Q: The target is an IclR family transcriptional regulator, possibly just one domain of it: MARDPLAEGDEPDPQRVLDALCDDDCRAIVRTLDGAMTASDISEACEIPLSTTYRKLDTMTEATLLEELTEIRADGRHTARYRLDFDSVTVSITEDRRLDLTISRPTRTADERLAALWSDVRREV

The starting minibinder is: DDDDDDDSVIIFIVNLSDSSRRLAELLAELAKLASPPVQFVIKPKGGHFRVTLRADGRVLEIILP

Here is the predicted structure of the unmutated complex.
């Protein structure tokens, strides 16, 4: 976990990625996500029960389609937020009939990371 | 990095209601109709998913509602 941002060699099983993309609830969550959202926000926006929402978020995070951002607030509460971590999924079938899956990741600069943080602050206004 | 001709783009709106299994089946069927190499690109876009099939120098787009 701690070294995931710099370790590119641990790609998920293609089956997990495809299972997530074939799931109606997972696709609804992907269509709804706007920046970093809590499970409660996602559950409400998608009209999916919260328990189901947690399972789908876990599935997509394990498939590396989402990034989980965990914050520990000054009051000791833990707040998890989820945001999309892919632009596209490419499935290739080679001449040897082998299936190859590649996930294209959003390019995030320091400025874009900072802007996402400021956007969260603004939304509380 | 594919700069080939983008002619013959035919977009079929496939109503895949309750059809998570059908997406995988659709991709498998399309893969059978084309000679390798075959590439599928799946993008979330504008409230739907866009699947772009590239095979045999052609591009086909499928919209998932």
């Amino acid at each position: 976990m701690a070294r995931d941002p710099l370790a590119e060699g641990d790609e998920p099983d293609p089956q997990r990625v495809l299972d997530a993309l074939c799931d109606d609830d997972c696709r609804a969550i992907v269509r709804t996500l706007d920046g970093a959202m809590t499970a409660s926000d996602i559950s409400e926006a998608c009209e999916i029960p919260l328990s189901t929402t947690y399972r789908k978020l876990d599935t997509m995070t394990e498939a590396t389609l989402l990034e989980e951002l965990t914050e520990i607030r000054a009051d000791g509460r833990h707040t998890a937020r989820y945001r999309l971590d892919f632009d596209s999924v490419t499935v290739s079938i080679t001449e040897d009939r082998r299936l190859d899956l590649t996930i294209s990741r959003p390019t995030r600069t320091a400025d874009e990371r900072l802007a996402a943080l400021w956007s969260d602050v603004r939304r509380e206004v | 990095d594919d700069d080939d001709d983008d002619d013959s783009v035919i977009i079929f709106i496939v109503n895949l209601s309750d059809s998570s299994r059908r997406l995988a089946e659709l991709l498998a069927e399309l893969a059978k109709l084309a000679s390798p190499p075959v590439q599928f690109v799946i993008k979330p876009k504008g409230g739907h998913f866009r699947v772009t099939l590239r095979a045999d120098g052609r591009v086909l787009e499928i919209i998932l509602p």

A: All structures and binding outcomes here are computed, not measured.

Q: The first trial swaps binder residues with p.Ala24Arg, p.Ala31Met and p.Phe40Leu. The helix alanines graze target Cys22 and Ile93, respectively; Phe40, in the second strand, packs against and backbone-pairs with target Val91. Is the predicted binding stronger or weaker?

A: Stronger, making this the current lead. Arg24 forms a salt bridge with target Asp19, Met31 packs against target Ile93, Arg97 and Leu99, and Leu40 keeps the backbone bond. Longer helix side chains plausibly reach surface that alanine cannot, though no swap is isolated.

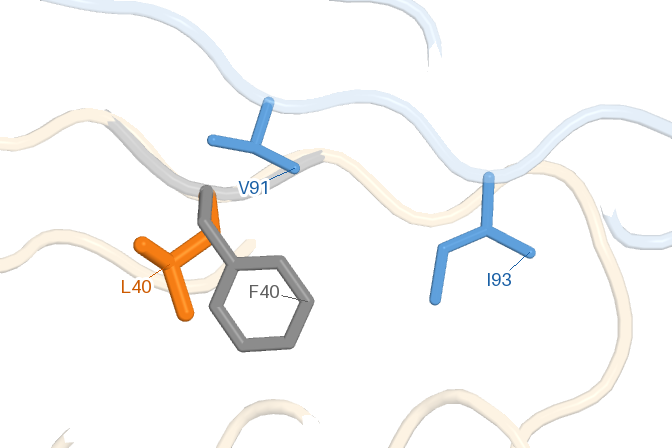
p.Phe40Leu beside target Val91 and Ile93, with the old side chain gray, the new one orange and target residues blue. In every panel, a dashed line is a polar contact in that particular model; only those that persist from model to model count as bonds in the text.

Q: Leu40 pairs with target Val91, and Pro44 rests on target Val30 and Phe86. Could p.Leu40Phe with p.Pro44Val weaken the interaction?

A: Yes, the prediction is far weaker, with no reliable placement. The starting design accommodates Phe40, so suspicion falls on losing the rigid proline.

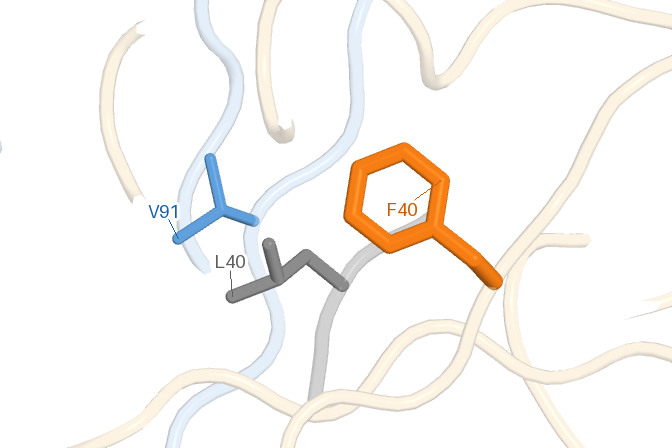
p.Leu40Phe near target Val91, overlaid on the earlier design's pose.

Q: Helix residue Ser20 hydrogen-bonds to target Cys22 and Asp24; Lys32 and loop residue Pro37 brush target Arg97 and Ile93, respectively. Are p.Ser20Asp, p.Lys32Arg and p.Pro37Glu bad news?

A: Yes, predicted binding falls and the docking becomes uncertain. Aspartate might be repelled by target Asp24, but any of the swaps could contribute.

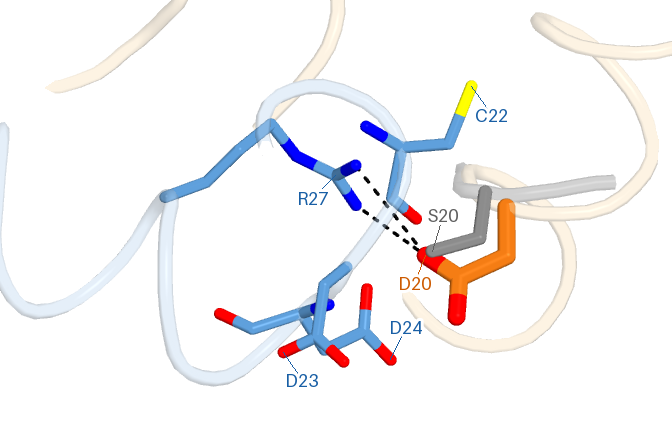
p.Ser20Asp with target Cys22, Asp23, Asp24 and Arg27.

Q: Arg24 bridges to target Asp19, helix residue Leu33 skims target Arg97, and Leu40 pairs with target Val91. After p.Arg24Gln, p.Leu33Pro and p.Leu40Tyr, does the binder hold more or less avidly?

A: Much less avidly, the prediction suggests, without a dependable pose. Glutamine lacks the bridging charge, proline may disrupt the helix, and tyrosine adds polar bulk.

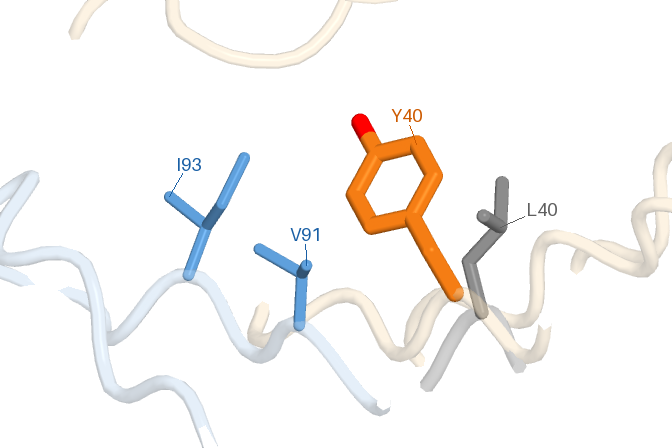
p.Leu40Tyr beside target Val91 and Ile93.

Q: Loop residue Ala34 has a backbone bond to target Arg97, Leu40 has one to target Val91, and Phe49, in the third strand, lies against target Arg27, Val30 and Arg31. Briefly: p.Ala34Pro, p.Leu40Asn, p.Phe49Asn and binding?

A: They severely impair predicted binding, and no convincing complex emerges. Replacing hydrophobic side chains with asparagine probably costs packing, while proline restricts the loop.

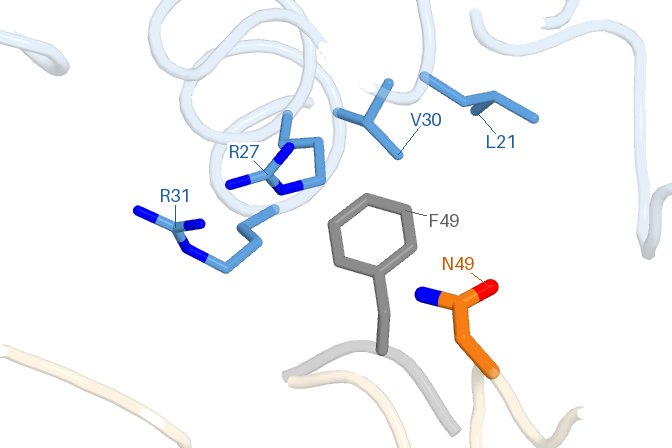
p.Phe49Asn overlaid on the earlier design's pose, with target Leu21, Arg27, Val30 and Arg31.

Q: Helix residue Leu30 only grazes target Ile93. Would p.Leu30Gly give a stronger or weaker binder?

A: Weaker, by prediction, with an uncertain pose. So little contact is at stake that flexible glycine may act by destabilizing the binder's helix.

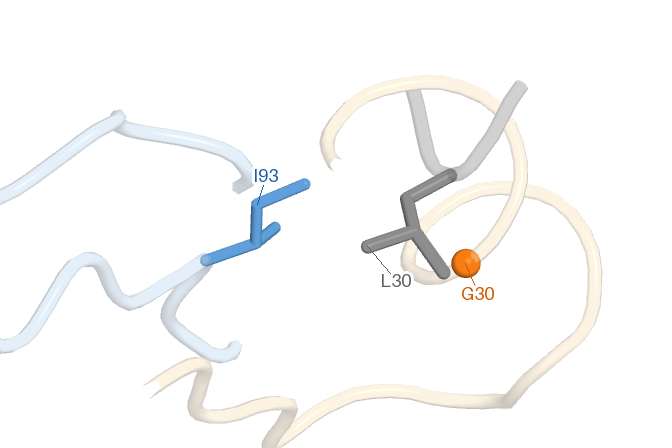
p.Leu30Gly near target Ile93.

Q: Loop residue Pro36 packs against target Thr94 and Glu95. Could p.Pro36Val weaken the interaction?

A: Unlikely; predicted binding stays similar, and the swap is not kept. Val36 merely brushes target Ile93, so the proline's packing seems dispensable.

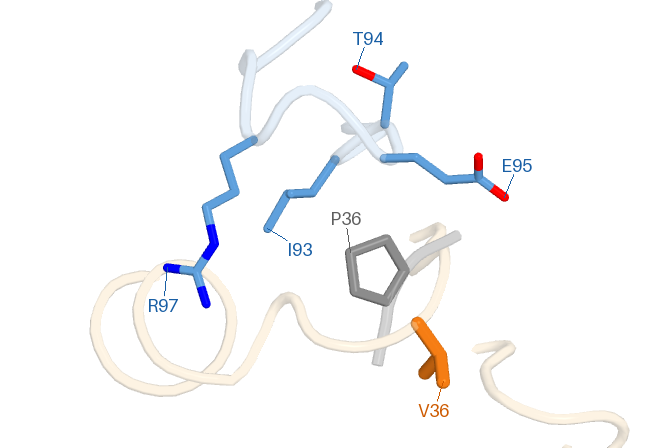
p.Pro36Val with target Ile93, Thr94, Glu95 and Arg97.

Q: Helix residue Leu16 has no steady target contact, while strand residue Lys43 leans on target Ser88. Are p.Leu16Glu and p.Lys43Glu bad news?

A: No, they are good news for predicted binding, and both join the current lead. Glu16 makes no steady contact, and Glu43 skims target Asp87 and Ser88, so contacts do not explain the gain.

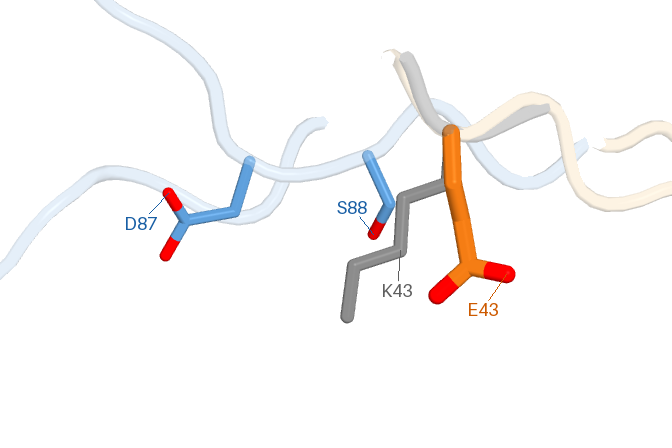
p.Lys43Glu beside target Asp87 and Ser88.

Q: Strand residue Ile42 packs against target Leu21 and backbone-pairs with target Val89. After p.Ile42Leu, is binding more or less avid?

A: Apparently neither; the prediction looks unchanged, and Ile42 stays. Leucine preserves both interactions, suggesting that either similarly sized hydrophobic residue fits.

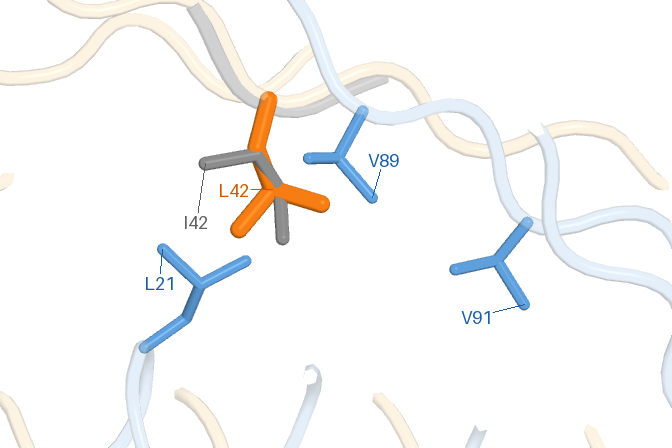
p.Ile42Leu with target Leu21, Val89 and Val91.

Q: Ser20 hydrogen-bonds to target Cys22, Asp24 and Arg27; Arg24 packs against target Cys22; strand residue Val38 pairs with target Ile93. Briefly: p.Ser20Tyr, p.Arg24Phe, p.Val38Tyr and binding?

A: They impair predicted binding. Phe24 and Tyr38 retain those contacts, but Tyr20 trades the hydrogen bonds for packing against target Arg27. Binder Leu23 and Leu27 lose their packing on target Cys22 and Leu18, perhaps because the rings displace the helix.

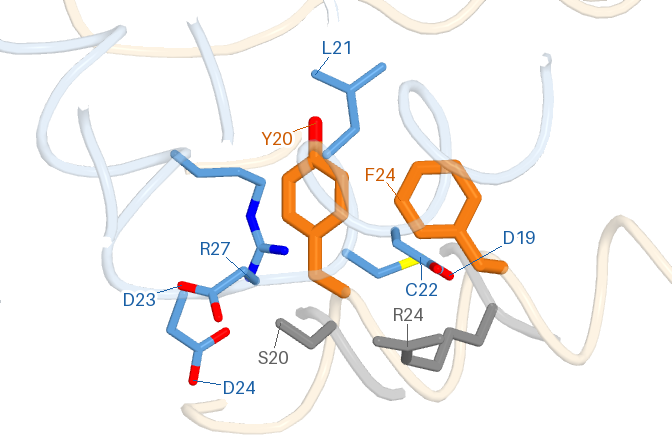
p.Ser20Tyr and p.Arg24Phe with target Asp19, Leu21, Cys22, Asp23, Asp24 and Arg27.

Q: Helix residue Ser19 lightly touches target Arg27. Would p.Ser19Ala give a stronger or weaker binder?

A: Stronger in the prediction, so it enters the current lead. Ala19 touches just as lightly, while binder Pro65 gains a backbone bond to target Arg27. Alanine's preference for helices may steady this segment.

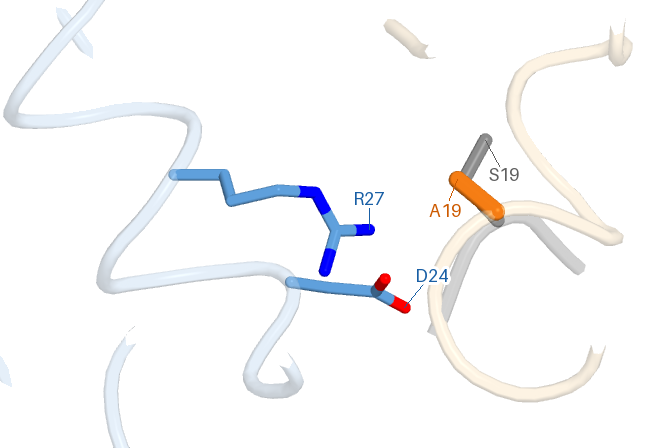
p.Ser19Ala near target Asp24 and Arg27.

Q: Helix residue Leu27 packs against target Leu18. Val38 and Ile42 pair with target Ile93 and Val89, and Ile42 also meets target Leu21. Could p.Leu27Tyr, p.Val38Glu and p.Ile42Glu weaken the interaction?

A: Yes, predicted binding drops sharply, leaving no trustworthy pose. Charges on this hydrophobic face are probably costly to bury, and tyrosine may crowd it.

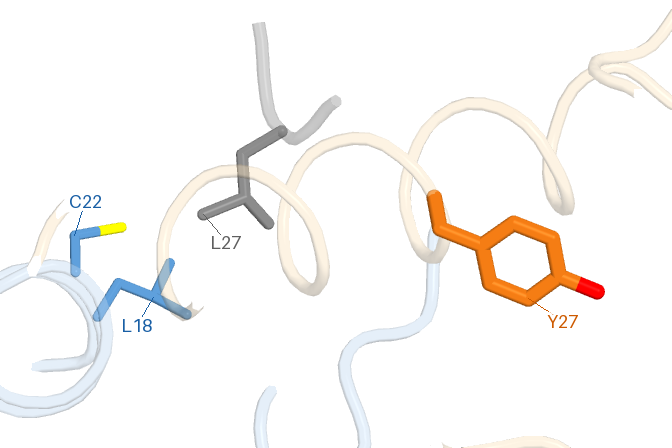
p.Leu27Tyr overlaid on the earlier design's pose, with target Leu18 and Cys22.

Q: Pro36 rests on target Ile93, Thr94 and Glu95, strand residue Gln39 on target Thr90, and terminal Pro65 bonds to target Arg27. Are p.Pro36Gly, p.Gln39Val and p.Pro65Gln bad news?

A: Yes, very bad news for predicted binding. Gly36 and Val39 make only glancing contacts, and Gln65 makes no steady one. The combined loss of contact could be responsible.

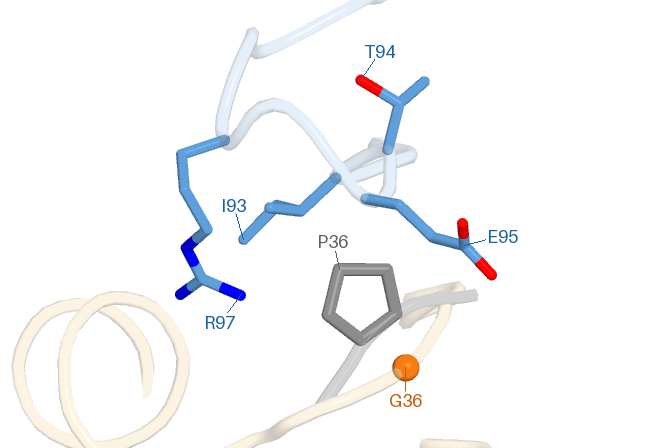
p.Pro36Gly with target Ile93, Thr94, Glu95 and Arg97.

Q: Loop residue Ser35 has no steady target contact. After p.Ser35Pro, is binding more or less avid?

A: Neither, it seems; predicted binding is comparable, and Ser35 stays. Proline also makes no steady contact, which probably explains the tolerance.

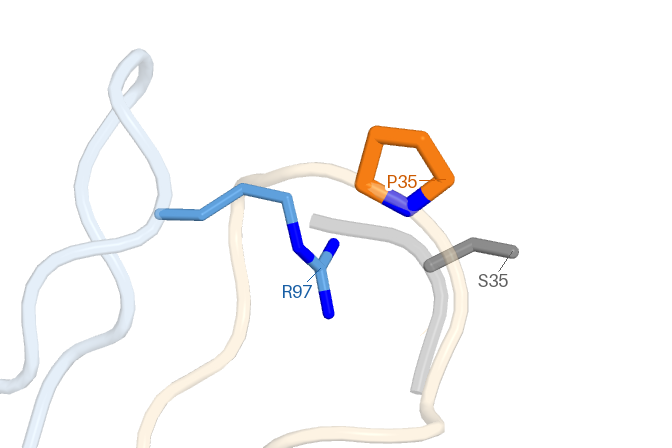
p.Ser35Pro near target Arg97.

Q: Arg24 packs against target Cys22 and hydrogen-bonds to its backbone, while Leu30 skims target Ile93 and Arg97. Briefly: p.Arg24Gln, p.Leu30Phe and binding?

A: They impair predicted binding. Gln24 keeps the packing but not the bond, and Phe30 has no steady contact. Binder Met31 also loses its backbone bond to target Arg97, so the helix may sit less snugly.

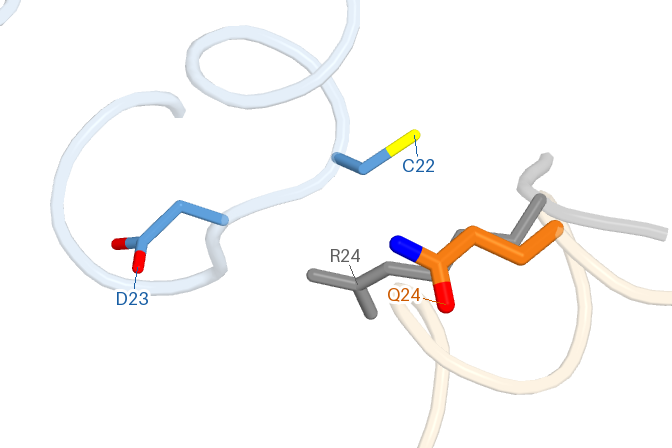
p.Arg24Gln beside target Cys22 and Asp23.

Q: Ile11, in the first strand, has no steady target contact; Pro36 rests on target Ile93, Thr94 and Glu95; loop residue Gly47 brushes target Arg31. Would p.Ile11Thr, p.Pro36Gly and p.Gly47Lys give a stronger or weaker binder?

A: Stronger, by prediction, and all three enter the current lead. Thr11 and Gly36 make no steady contact, and Lys47 only brushes target Arg31. Binder Arg24 regains its bridge to target Asp19, while Met31 leaves target Leu99. Any benefit looks indirect, and Pro36 again seems expendable.

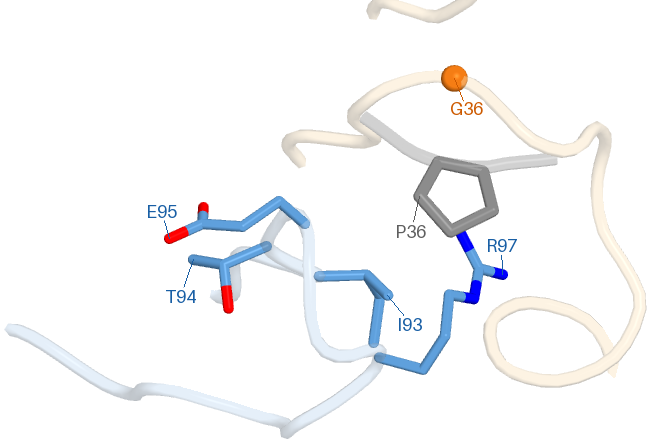
p.Pro36Gly with target Ile93, Thr94, Glu95 and Arg97.

Q: Lys32 now has no steady target contact, and Phe49 covers target Arg27, Val30 and Arg31. Could p.Lys32Arg with p.Phe49Leu weaken the interaction?

A: Yes, the predicted loss is large. Arg32 grazes target Arg97, and Leu49 packs against target Arg27 alone. Leucine probably cannot span the patch as the ring does.

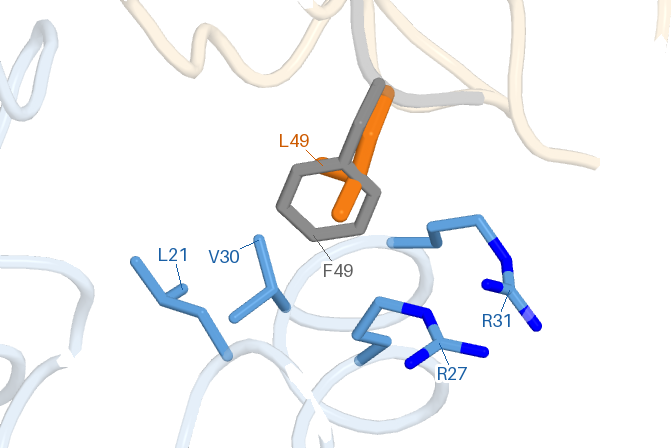
p.Phe49Leu with target Leu21, Arg27, Val30 and Arg31.

Q: Leu27 packs against target Leu18. Is p.Leu27Ile, together with those same p.Lys32Arg and p.Phe49Leu swaps, bad news?

A: Yes, predicted binding is again far below the current lead's. Ile27 keeps its contact, but Leu49 again misses target Val30 and Arg31, and binder Arg24 loses its bridge. The missing ring is the likelier cause, though Arg32 accompanies it both times.

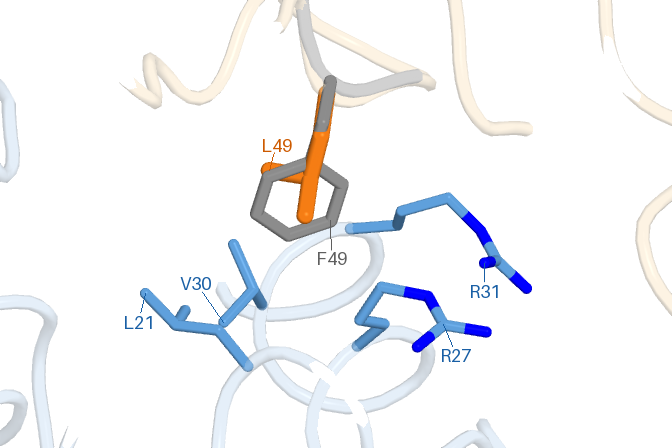
p.Phe49Leu with target Leu21, Arg27, Val30 and Arg31.

Q: Pro65 has a backbone bond to target Arg27. After p.Pro65Gln alone, is binding more or less avid?

A: More avid, the prediction suggests, making this the current lead. Gln65 has no steady contact, but binder Glu16 now forms a salt bridge with target Arg27 and packs against target Arg31, and binder Leu23 meets target Arg27. Releasing that arginine may free it for better partners. With Gly36 and Gln65 both accommodated, p.Gln39Val becomes the main suspect in their earlier joint trial.

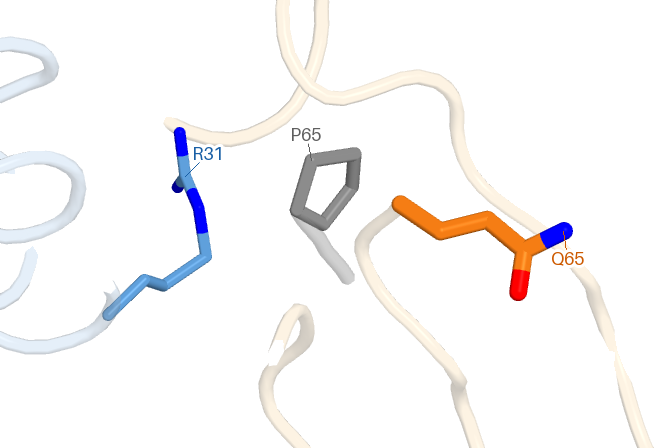
p.Pro65Gln near target Arg31.

Q: Which design is best overall?

A: That one, with a confidently modelled interface and far better predicted binding than the start: DDDDDDDSVITFIVNESDASRRLRELLAELMKLASGPVQLVIEPKGKHFRVTLRADGRVLEIILQ

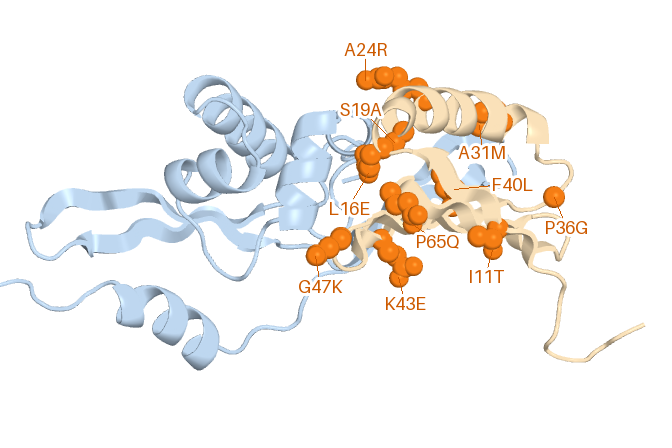
The final complex, with the target pale blue, the binder pale orange and side chains that differ from the start as orange spheres.

Q: What does this target want from a binder?

A: The predictions favor a strand whose positions 38, 40 and 42 backbone-pair with target Ile93, Val91 and Val89. Hydrophobic side chains suit them, with isoleucine or leucine at 42. Binder Gln39 lies against target Thr90, Pro44 against target Val30 and Phe86, and an aromatic ring at 49 spans target Arg27, Val30 and Arg31.

Along the binder's helix, they favor glutamate at 16 for target Arg27 and Arg31, alanine at 19, a small hydrogen-bonding serine at 20 for target Asp24, and arginine at 24 near target Cys22 and Asp19. Leucines at 23, 27 and 30 and methionine at 31 supply hydrophobic packing, while loop positions 35 and 36 are forgiving.

They disfavor glycine at 30 and, judging from combined swaps, proline within the helix, acid or bulk at 20, polar or charged side chains on the strand's hydrophobic face, and anything smaller than phenylalanine at 49.